# A nanobody against a Salinisphaera acyl carrier protein

A serine at the start of a helix marks this site: in acyl carrier proteins, it holds the phosphopantetheine arm. Our target is an acyl carrier protein from Salinisphaera, and the binder is a nanobody. All structures and outcomes here are computed, not measured in a laboratory.

Target: MNEQLRSVIADALDLEPAEVTPELTRGSDAVAWDSMGHLRLITAVEETFDIRLSMDEIEGITTAAELDGCVTTHTANK

Starting nanobody: QVQLQESGGGLVQPGGSLRLSCAASGDSISGYVMGWYRQAPGHQRELVAVKYPTDRTLYTESVKGRFTISRDNARKMVYLQMNSLKPEDTAVYYCNALRLFKAGGRYGFDDYWGQGTQVTVSS

The two are predicted to dock like this:
Amino acid sequence: MNEQLRSVIADALDLEPAEVTPELTRGSDAVAWDSMGHLRLITAVEETFDIRLSMDEIEGITTAAELDGCVTTHTANK
Amino acid sequence: QVQLQESGGGLVQPGGSLRLSCAASGDSISGYVMGWYRQAPGHQRELVAVKYPTDRTLYTESVKGRFTISRDNARKMVYLQMNSLKPEDTAVYYCNALRLFKAGGRYGFDDYWGQGTQVTVSS
Repeated sequence: MNEQLRSVIADALDLEPAEVTPELTRGSDAVAWDSMGHLRLITAVEETFDIRLSMDEIEGITTAAELDGCVTTHTANK
Repeated sequence: QVQLQESGGGLVQPGGSLRLSCAASGDSISGYVMGWYRQAPGHQRELVAVKYPTDRTLYTESVKGRFTISRDNARKMVYLQMNSLKPEDTAVYYCNALRLFKAGGRYGFDDYWGQGTQVTVSS
């Protein structure tokens, strides 16, 4: 997983970087990745990587691994 | 600091329209990502629409073509025009303001919510 992305996820969800695993899942009881945390995270990711996600992508991302794949795809097209 | 207060909710028949307003006080909203969320009983709060400081807008699929978000930075107002309302649009609607900043090499977030306004779509 991209190390810069790990740091961004940690900041947005108020986690330590070591707590950010690829399996980290939106809406789980273990983390504050609710709808508010999700917009924080997406906004920070878009700013960090200078990318624009579609609403379908924003609504469809549920795990850190999926977000990492989405970032990889968008940054490869630059 | 930004304080947000929603208004304009109410009871409306299917097919009807409502315009929600979000009045901001305190700091300017010009640098904020402004959003509308909604929460129905027994459901998690979901994103409805986002208006960026730029011309960019985003809508959840279920409201595209029916809802329009707009902002007036000079008056510190955000609006949600809701047309062709359906029973499934019934919810408490919340206004949100989000801004990112960096402190000490980390992201921080200014994130403010209103208290919500009830929209009920029923025959």

Numbering runs sequentially along each chain, without an antibody scheme. Mutations are always in the nanobody. Each design is built from and compared with the reference, the best design so far, which changes only when another ranks higher.

## The helical face and its edges

What do L98F and R106W do in CDR3? The design ranks lower. Phe98 keeps leucine's contacts with target Leu39, Arg40 and Thr43 and adds Met36. Trp106 still touches target Asp11 but cannot form arginine's salt bridge, a loss that may outweigh the added contact.

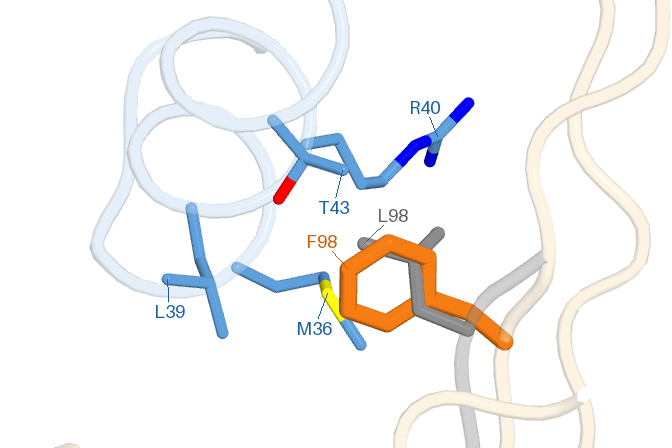
L98F beside target Met36, Leu39, Arg40 and Thr43, with the old side chain gray, the new one orange and target residues blue. Here and below, any dashes link polar atoms that lie close in one sampled model; the text goes by what most predictions agree on, which may be fewer bonds.

How do L58Y and Y59F fare in CDR2? The modelled interface deteriorates. Tyr58 retains leucine's contact with target Met55 and reaches Glu59, while position 59 stays peripheral. Nanobody Thr60 loses its hydrogen bond to target Glu59, perhaps because the larger ring disturbs this edge.

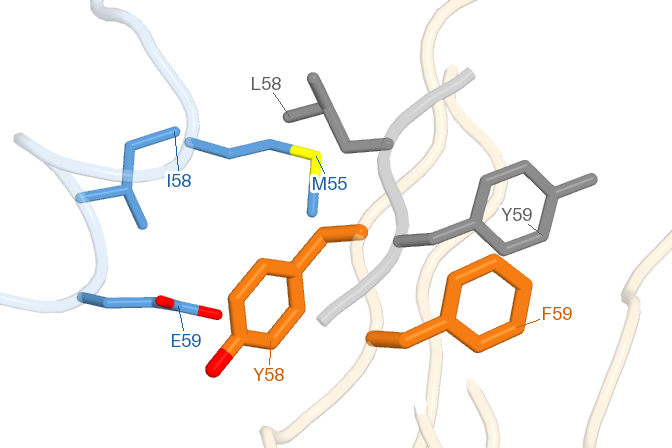
L58Y and Y59F with target Met55, Ile58 and Glu59.

What follows from G31D, Y52F and D111I? The ranking is essentially unchanged. Position 31 in CDR1 makes no lasting contact, and position 52 in CDR2 only grazes the target. In CDR3, Ile111 stays against target Met36 but gives up aspartate's salt bridge to Arg40, suggesting that this charge pair is dispensable.

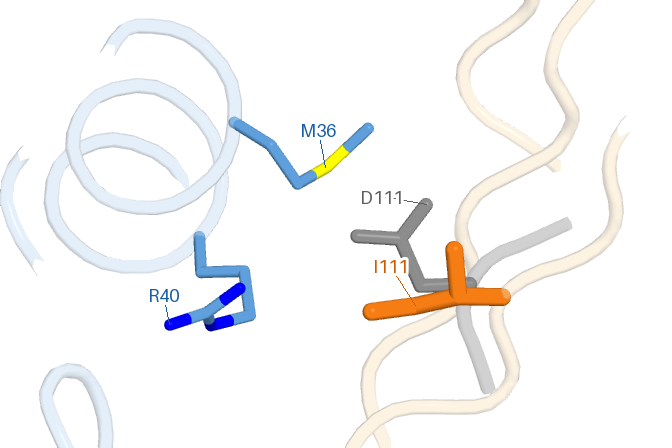
D111I with target Met36 and Arg40.

What about Y59I, Y107V and F109L? This design ranks far lower. Position 59 remains marginal. In CDR3, Tyr107 lies against target Asp11 and Ala44 and hydrogen-bonds to Thr48, whereas valine only skims the surface. Leu109 loses phenylalanine's contacts with target Ala12 and Ala44. Small alanines leave room for rings, and the smaller replacements probably underfill it.

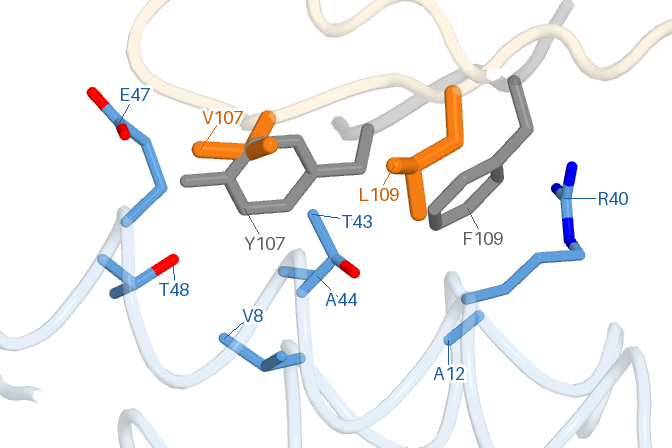
Y107V and F109L with target Val8, Ala12, Arg40, Thr43, Ala44, Glu47 and Thr48.

Where do Y52F, L58I and Y107R lead? To a lower rank. Arg107 forms a salt bridge with target Asp11 and hydrogen bonds with Ser7 and Thr48, but loses tyrosine's contact with Ala44. Phe52 gains target Leu39, and Ile58 adds the target's own Ile58. The whole pose shifts, however, and nanobody Arg45 loses its backbone hydrogen bond to target Ser35.

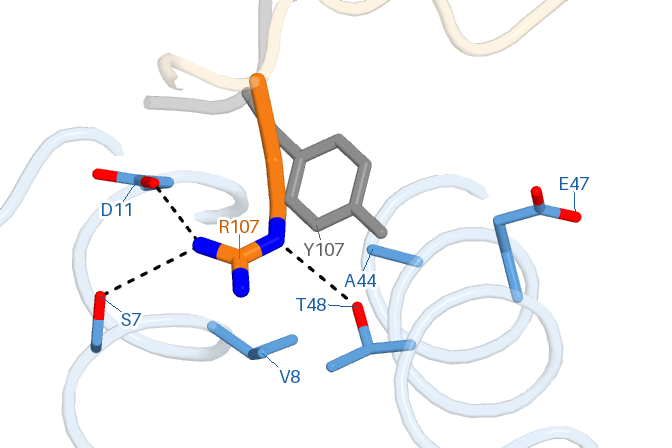
Y107R with target Ser7, Val8, Asp11, Ala44, Glu47 and Thr48.

## Charged and polar residues around the site

What happens with R56E and L98D? The modelled interface deteriorates sharply. Arg56 in CDR2 pairs with target Glu46 and hydrogen-bonds to the Leu53 backbone, despite the like charge of nearby Arg52. Glu56 trades both bonds for a salt bridge to that arginine. Asp98 pairs with target Arg40 but leaves Leu39 and Thr43. Burying charge where leucine sat is probably costly.

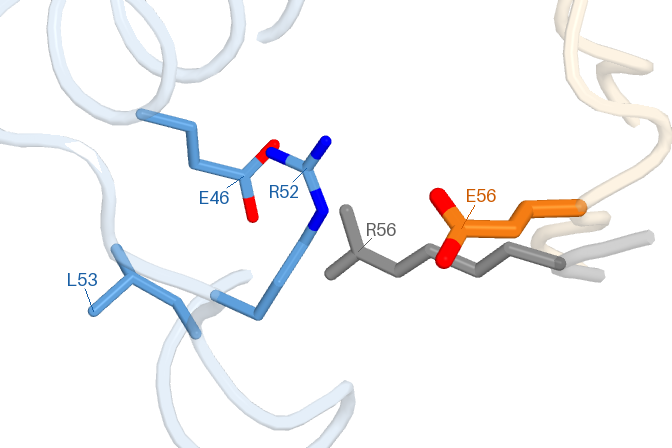
R56E with target Glu46, Arg52 and Leu53.

How does the nanobody take Y52W and Y107K? It ranks lower. Trp52 reaches target Leu39 and Ile58, which tyrosine does not. Lys107 keeps only the hydrogen bond to target Thr48, and its thin, flexible chain seems a poor substitute for a ring lying across Asp11 and Ala44.

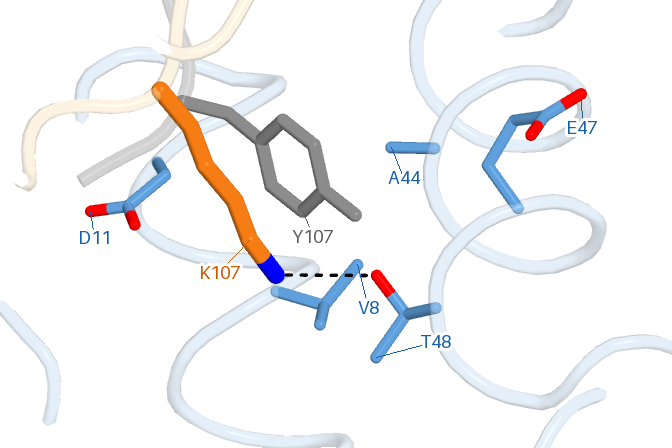
Y107K with target Val8, Asp11, Ala44, Glu47 and Thr48.

What comes of Y52H, R56M and D111A? The design ranks far lower, with no reliable binding geometry to inspect. The mutations remove the charges that pair with target Glu46 and Arg40. Since D111I is tolerated in an earlier design, losing Arg56 is the likelier cause, though nothing isolates it.

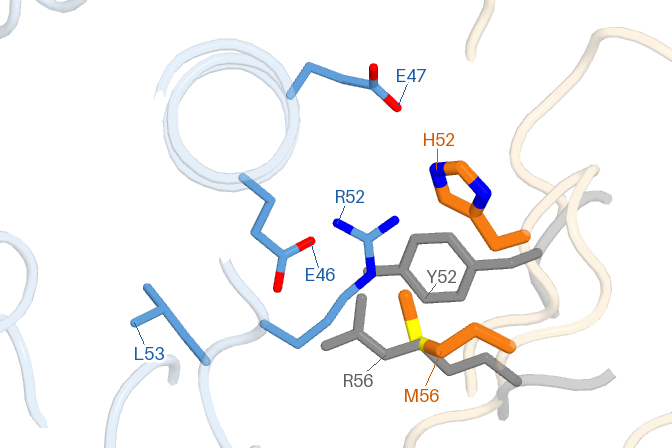
R56M and Y52H with target Glu46, Glu47, Arg52 and Leu53.

## Along CDR3

What is the effect of L100M, Y107N and D111N? The modelled interface deteriorates. Met100 keeps leucine's contacts with target Ala44 and Glu47 but loses Thr43. Asn107 retains tyrosine's backbone hydrogen bond to target Asp11, yet falls short of Ala44 and Thr48. Neutral Asn111 merely brushes target Arg40.

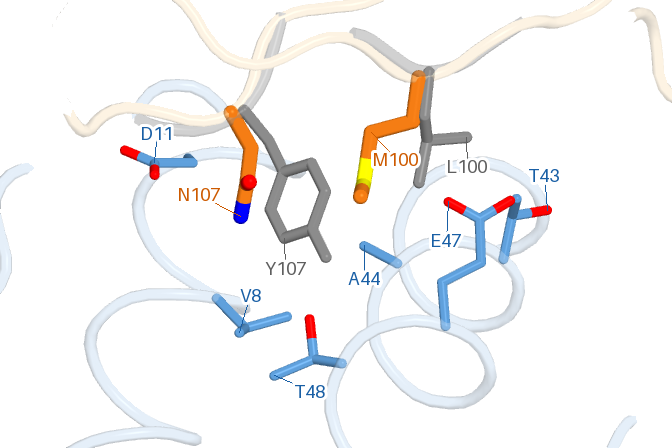
Y107N and L100M with target Val8, Asp11, Thr43, Ala44, Glu47 and Thr48.

And L100N with Y107V? The pair ranks lower. Asn100 replaces leucine's nonpolar contacts with hydrogen bonds to target Thr43 and Glu47, which may gain little over bonding to water. Val107 holds target Asp11 but gives up Ala44 and Thr48.

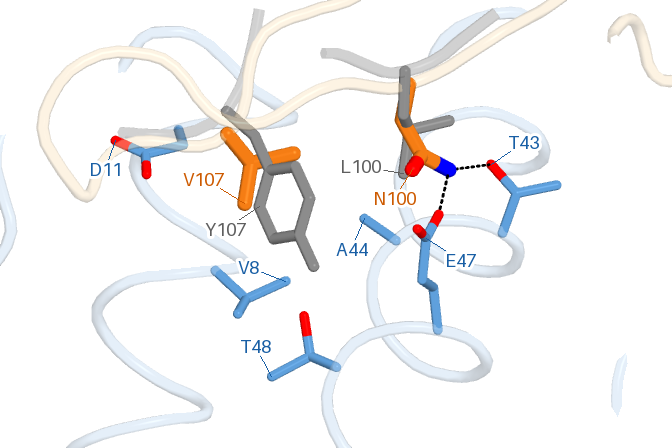
Y107V and L100N with target Val8, Asp11, Thr43, Ala44, Glu47 and Thr48.

How do R106K and D111N compare with the reference? They rank lower. Lys106 is still positive and still touches target Asp11, but the salt bridge disappears; arginine's longer, forked side chain may suit the geometry better. Asn111 keeps target Met36 and lets go of Arg40.

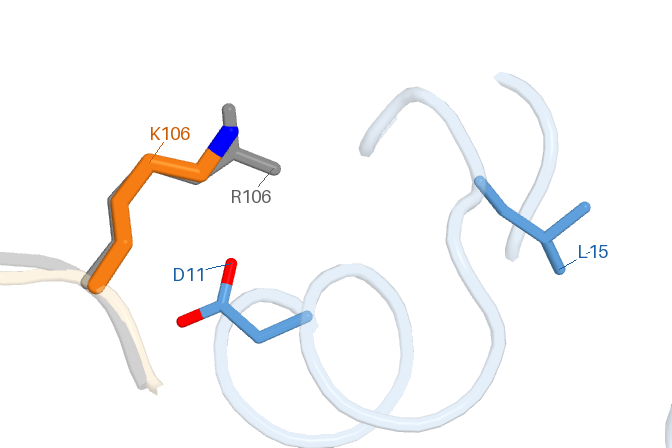
R106K with target Asp11 and Leu15.

What do L100V, Y107W and D111V bring? The modelled interface improves, and this design becomes the reference. Trp107 preserves tyrosine's contacts and hydrogen bonds while extending to target Val8 and Glu47. Val100 retreats to target Thr43, possibly making room for it. Val111 touches target Met36 and Arg40 without a salt bridge. The broader ring is a plausible contributor, but the three mutations share the credit.

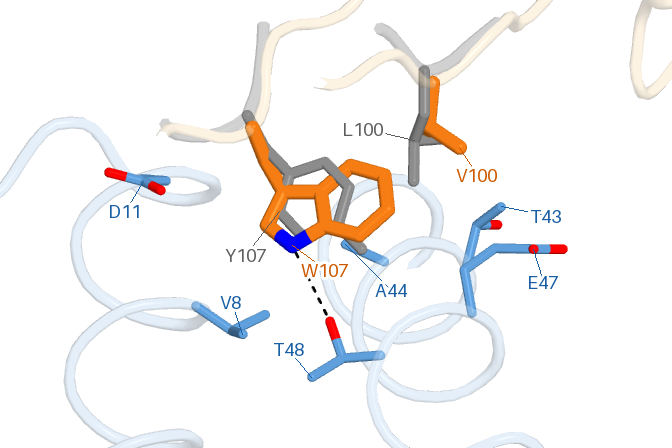
Y107W and L100V with target Val8, Asp11, Thr43, Ala44, Glu47 and Thr48.

What about L98V, V100I and F109P? The design ranks far lower, and no dependable pose emerges. In the reference, Leu98 and Phe109 together cover target Ala12, Met36, Leu39, Arg40 and Ala44. Shrinking both may strip this core, and proline could also distort the loop. The part played by Ile100 is unclear.

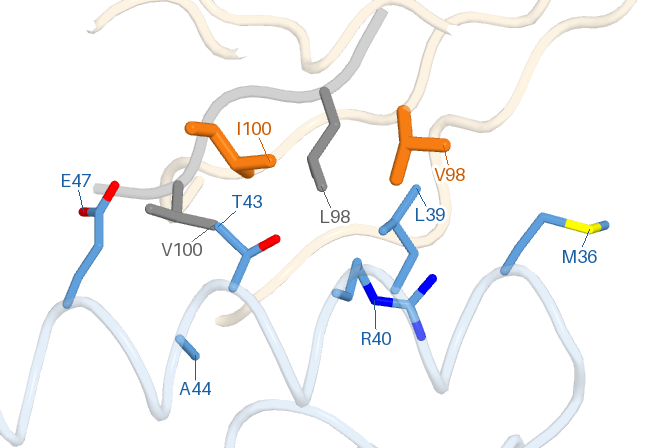
L98V and V100I with target Met36, Leu39, Arg40, Thr43, Ala44 and Glu47.

What changes with Y59K and W107Y? The modelled interface deteriorates. Lys59 only grazes target Met55 and Glu59, as tyrosine does. Tyr107 keeps both hydrogen bonds but loses target Glu47. This fits a preference for the larger ring, although the lysine may also matter.

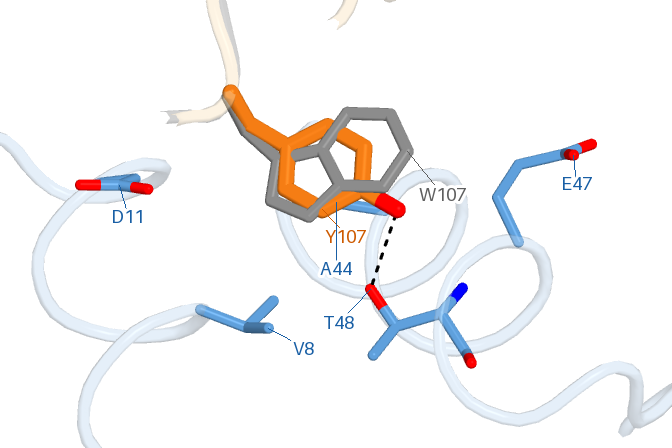
W107Y with target Val8, Asp11, Ala44, Glu47 and Thr48.

## Across the three loops

What do G31D in CDR1 and T57E in CDR2 do? The design ranks higher, and both mutations are carried forward. Each adds a negative charge, but neither position touches the target consistently, before or after. The contacts do not explain this result.

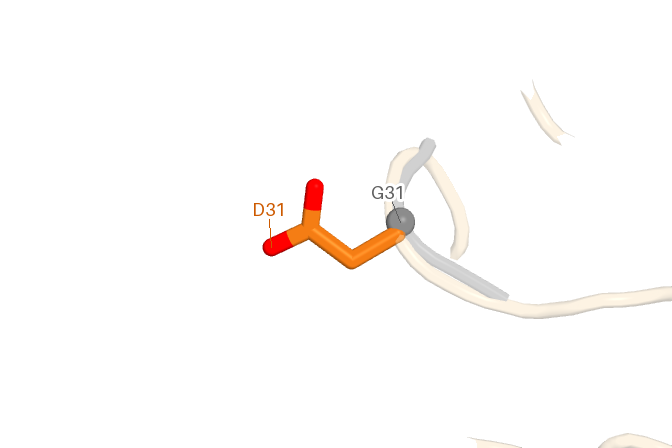
G31D, with no target residue close enough to be drawn.

How do N96D, R106K and F109Q fare in CDR3? The modelled interface deteriorates greatly. Position 96 stays at the fringe of target Met36, and Lys106 again misses the salt bridge to Asp11. Gln109 hydrogen-bonds to target Arg40 but abandons Ala12 and Ala44, whose methyl groups probably suit phenylalanine better. Nanobody Trp107 also loses its backbone hydrogen bond to target Asp11.

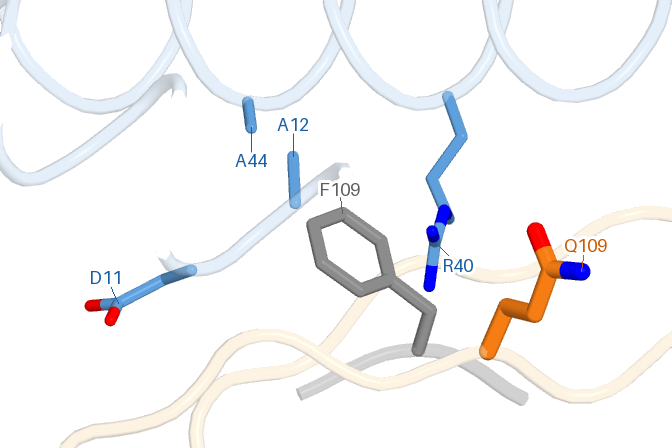
F109Q with target Asp11, Ala12, Arg40 and Ala44.

What results from V33I, F101Y and G108A? The design ranks higher and becomes the reference. In CDR1, Ile33 is one carbon larger than valine and rests against target Thr43, previously only brushed. Nanobody Val100 gains target Ala44, while Leu98 loses Met36. Tyr101 and Ala108 make no lasting target contact, though alanine might stiffen CDR3.

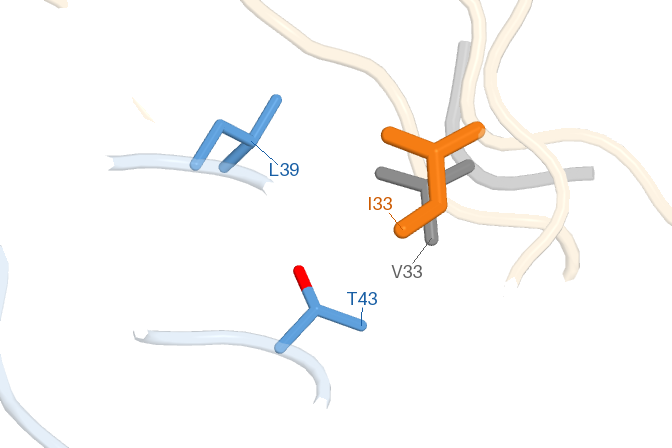
V33I with target Leu39 and Thr43.

## What this target wants

That last design is the best overall and ranks far above the start, with a confidently predicted interface. It carries G31D, V33I, T57E, L100V, F101Y, Y107W, G108A and D111V.

Final nanobody: QVQLQESGGGLVQPGGSLRLSCAASGDSISDYIMGWYRQAPGHQRELVAVKYPTDRELYTESVKGRFTISRDNARKMVYLQMNSLKPEDTAVYYCNALRVYKAGGRWAFDVYWGQGTQVTVSS

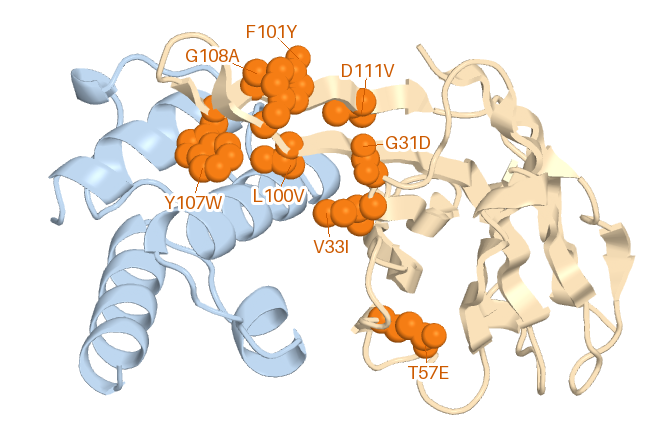
The final complex, with the target pale blue, the nanobody pale orange and side chains that differ from the start as orange spheres.

The predictions favor a largely nonpolar CDR3 spread over the target's helices: tryptophan at 107 spanning Val8, Asp11, Ala44, Glu47 and Thr48, phenylalanine at 109 over Ala12, Arg40 and Ala44, and leucine at 98 against Leu39 and Arg40. Branched nonpolar side chains suit nanobody positions 33 and 100 beside target Thr43, and 111 beside Met36.

At the edges, they favor arginine at nanobody positions 56 and 106, paired with target Glu46 and Asp11 respectively. The best design also keeps its framework contacts: Tyr37, Arg45, Leu47 and Trp113 around target Ser35, Met36 and Leu39, and Thr60 bonded to target Glu59.

The predictions argue against shrinking the rings at 107 and 109, replacing either arginine, or trading nonpolar coverage for new salt bridges and hydrogen bonds. Because every design changes several residues at once, these position-by-position preferences remain inferences.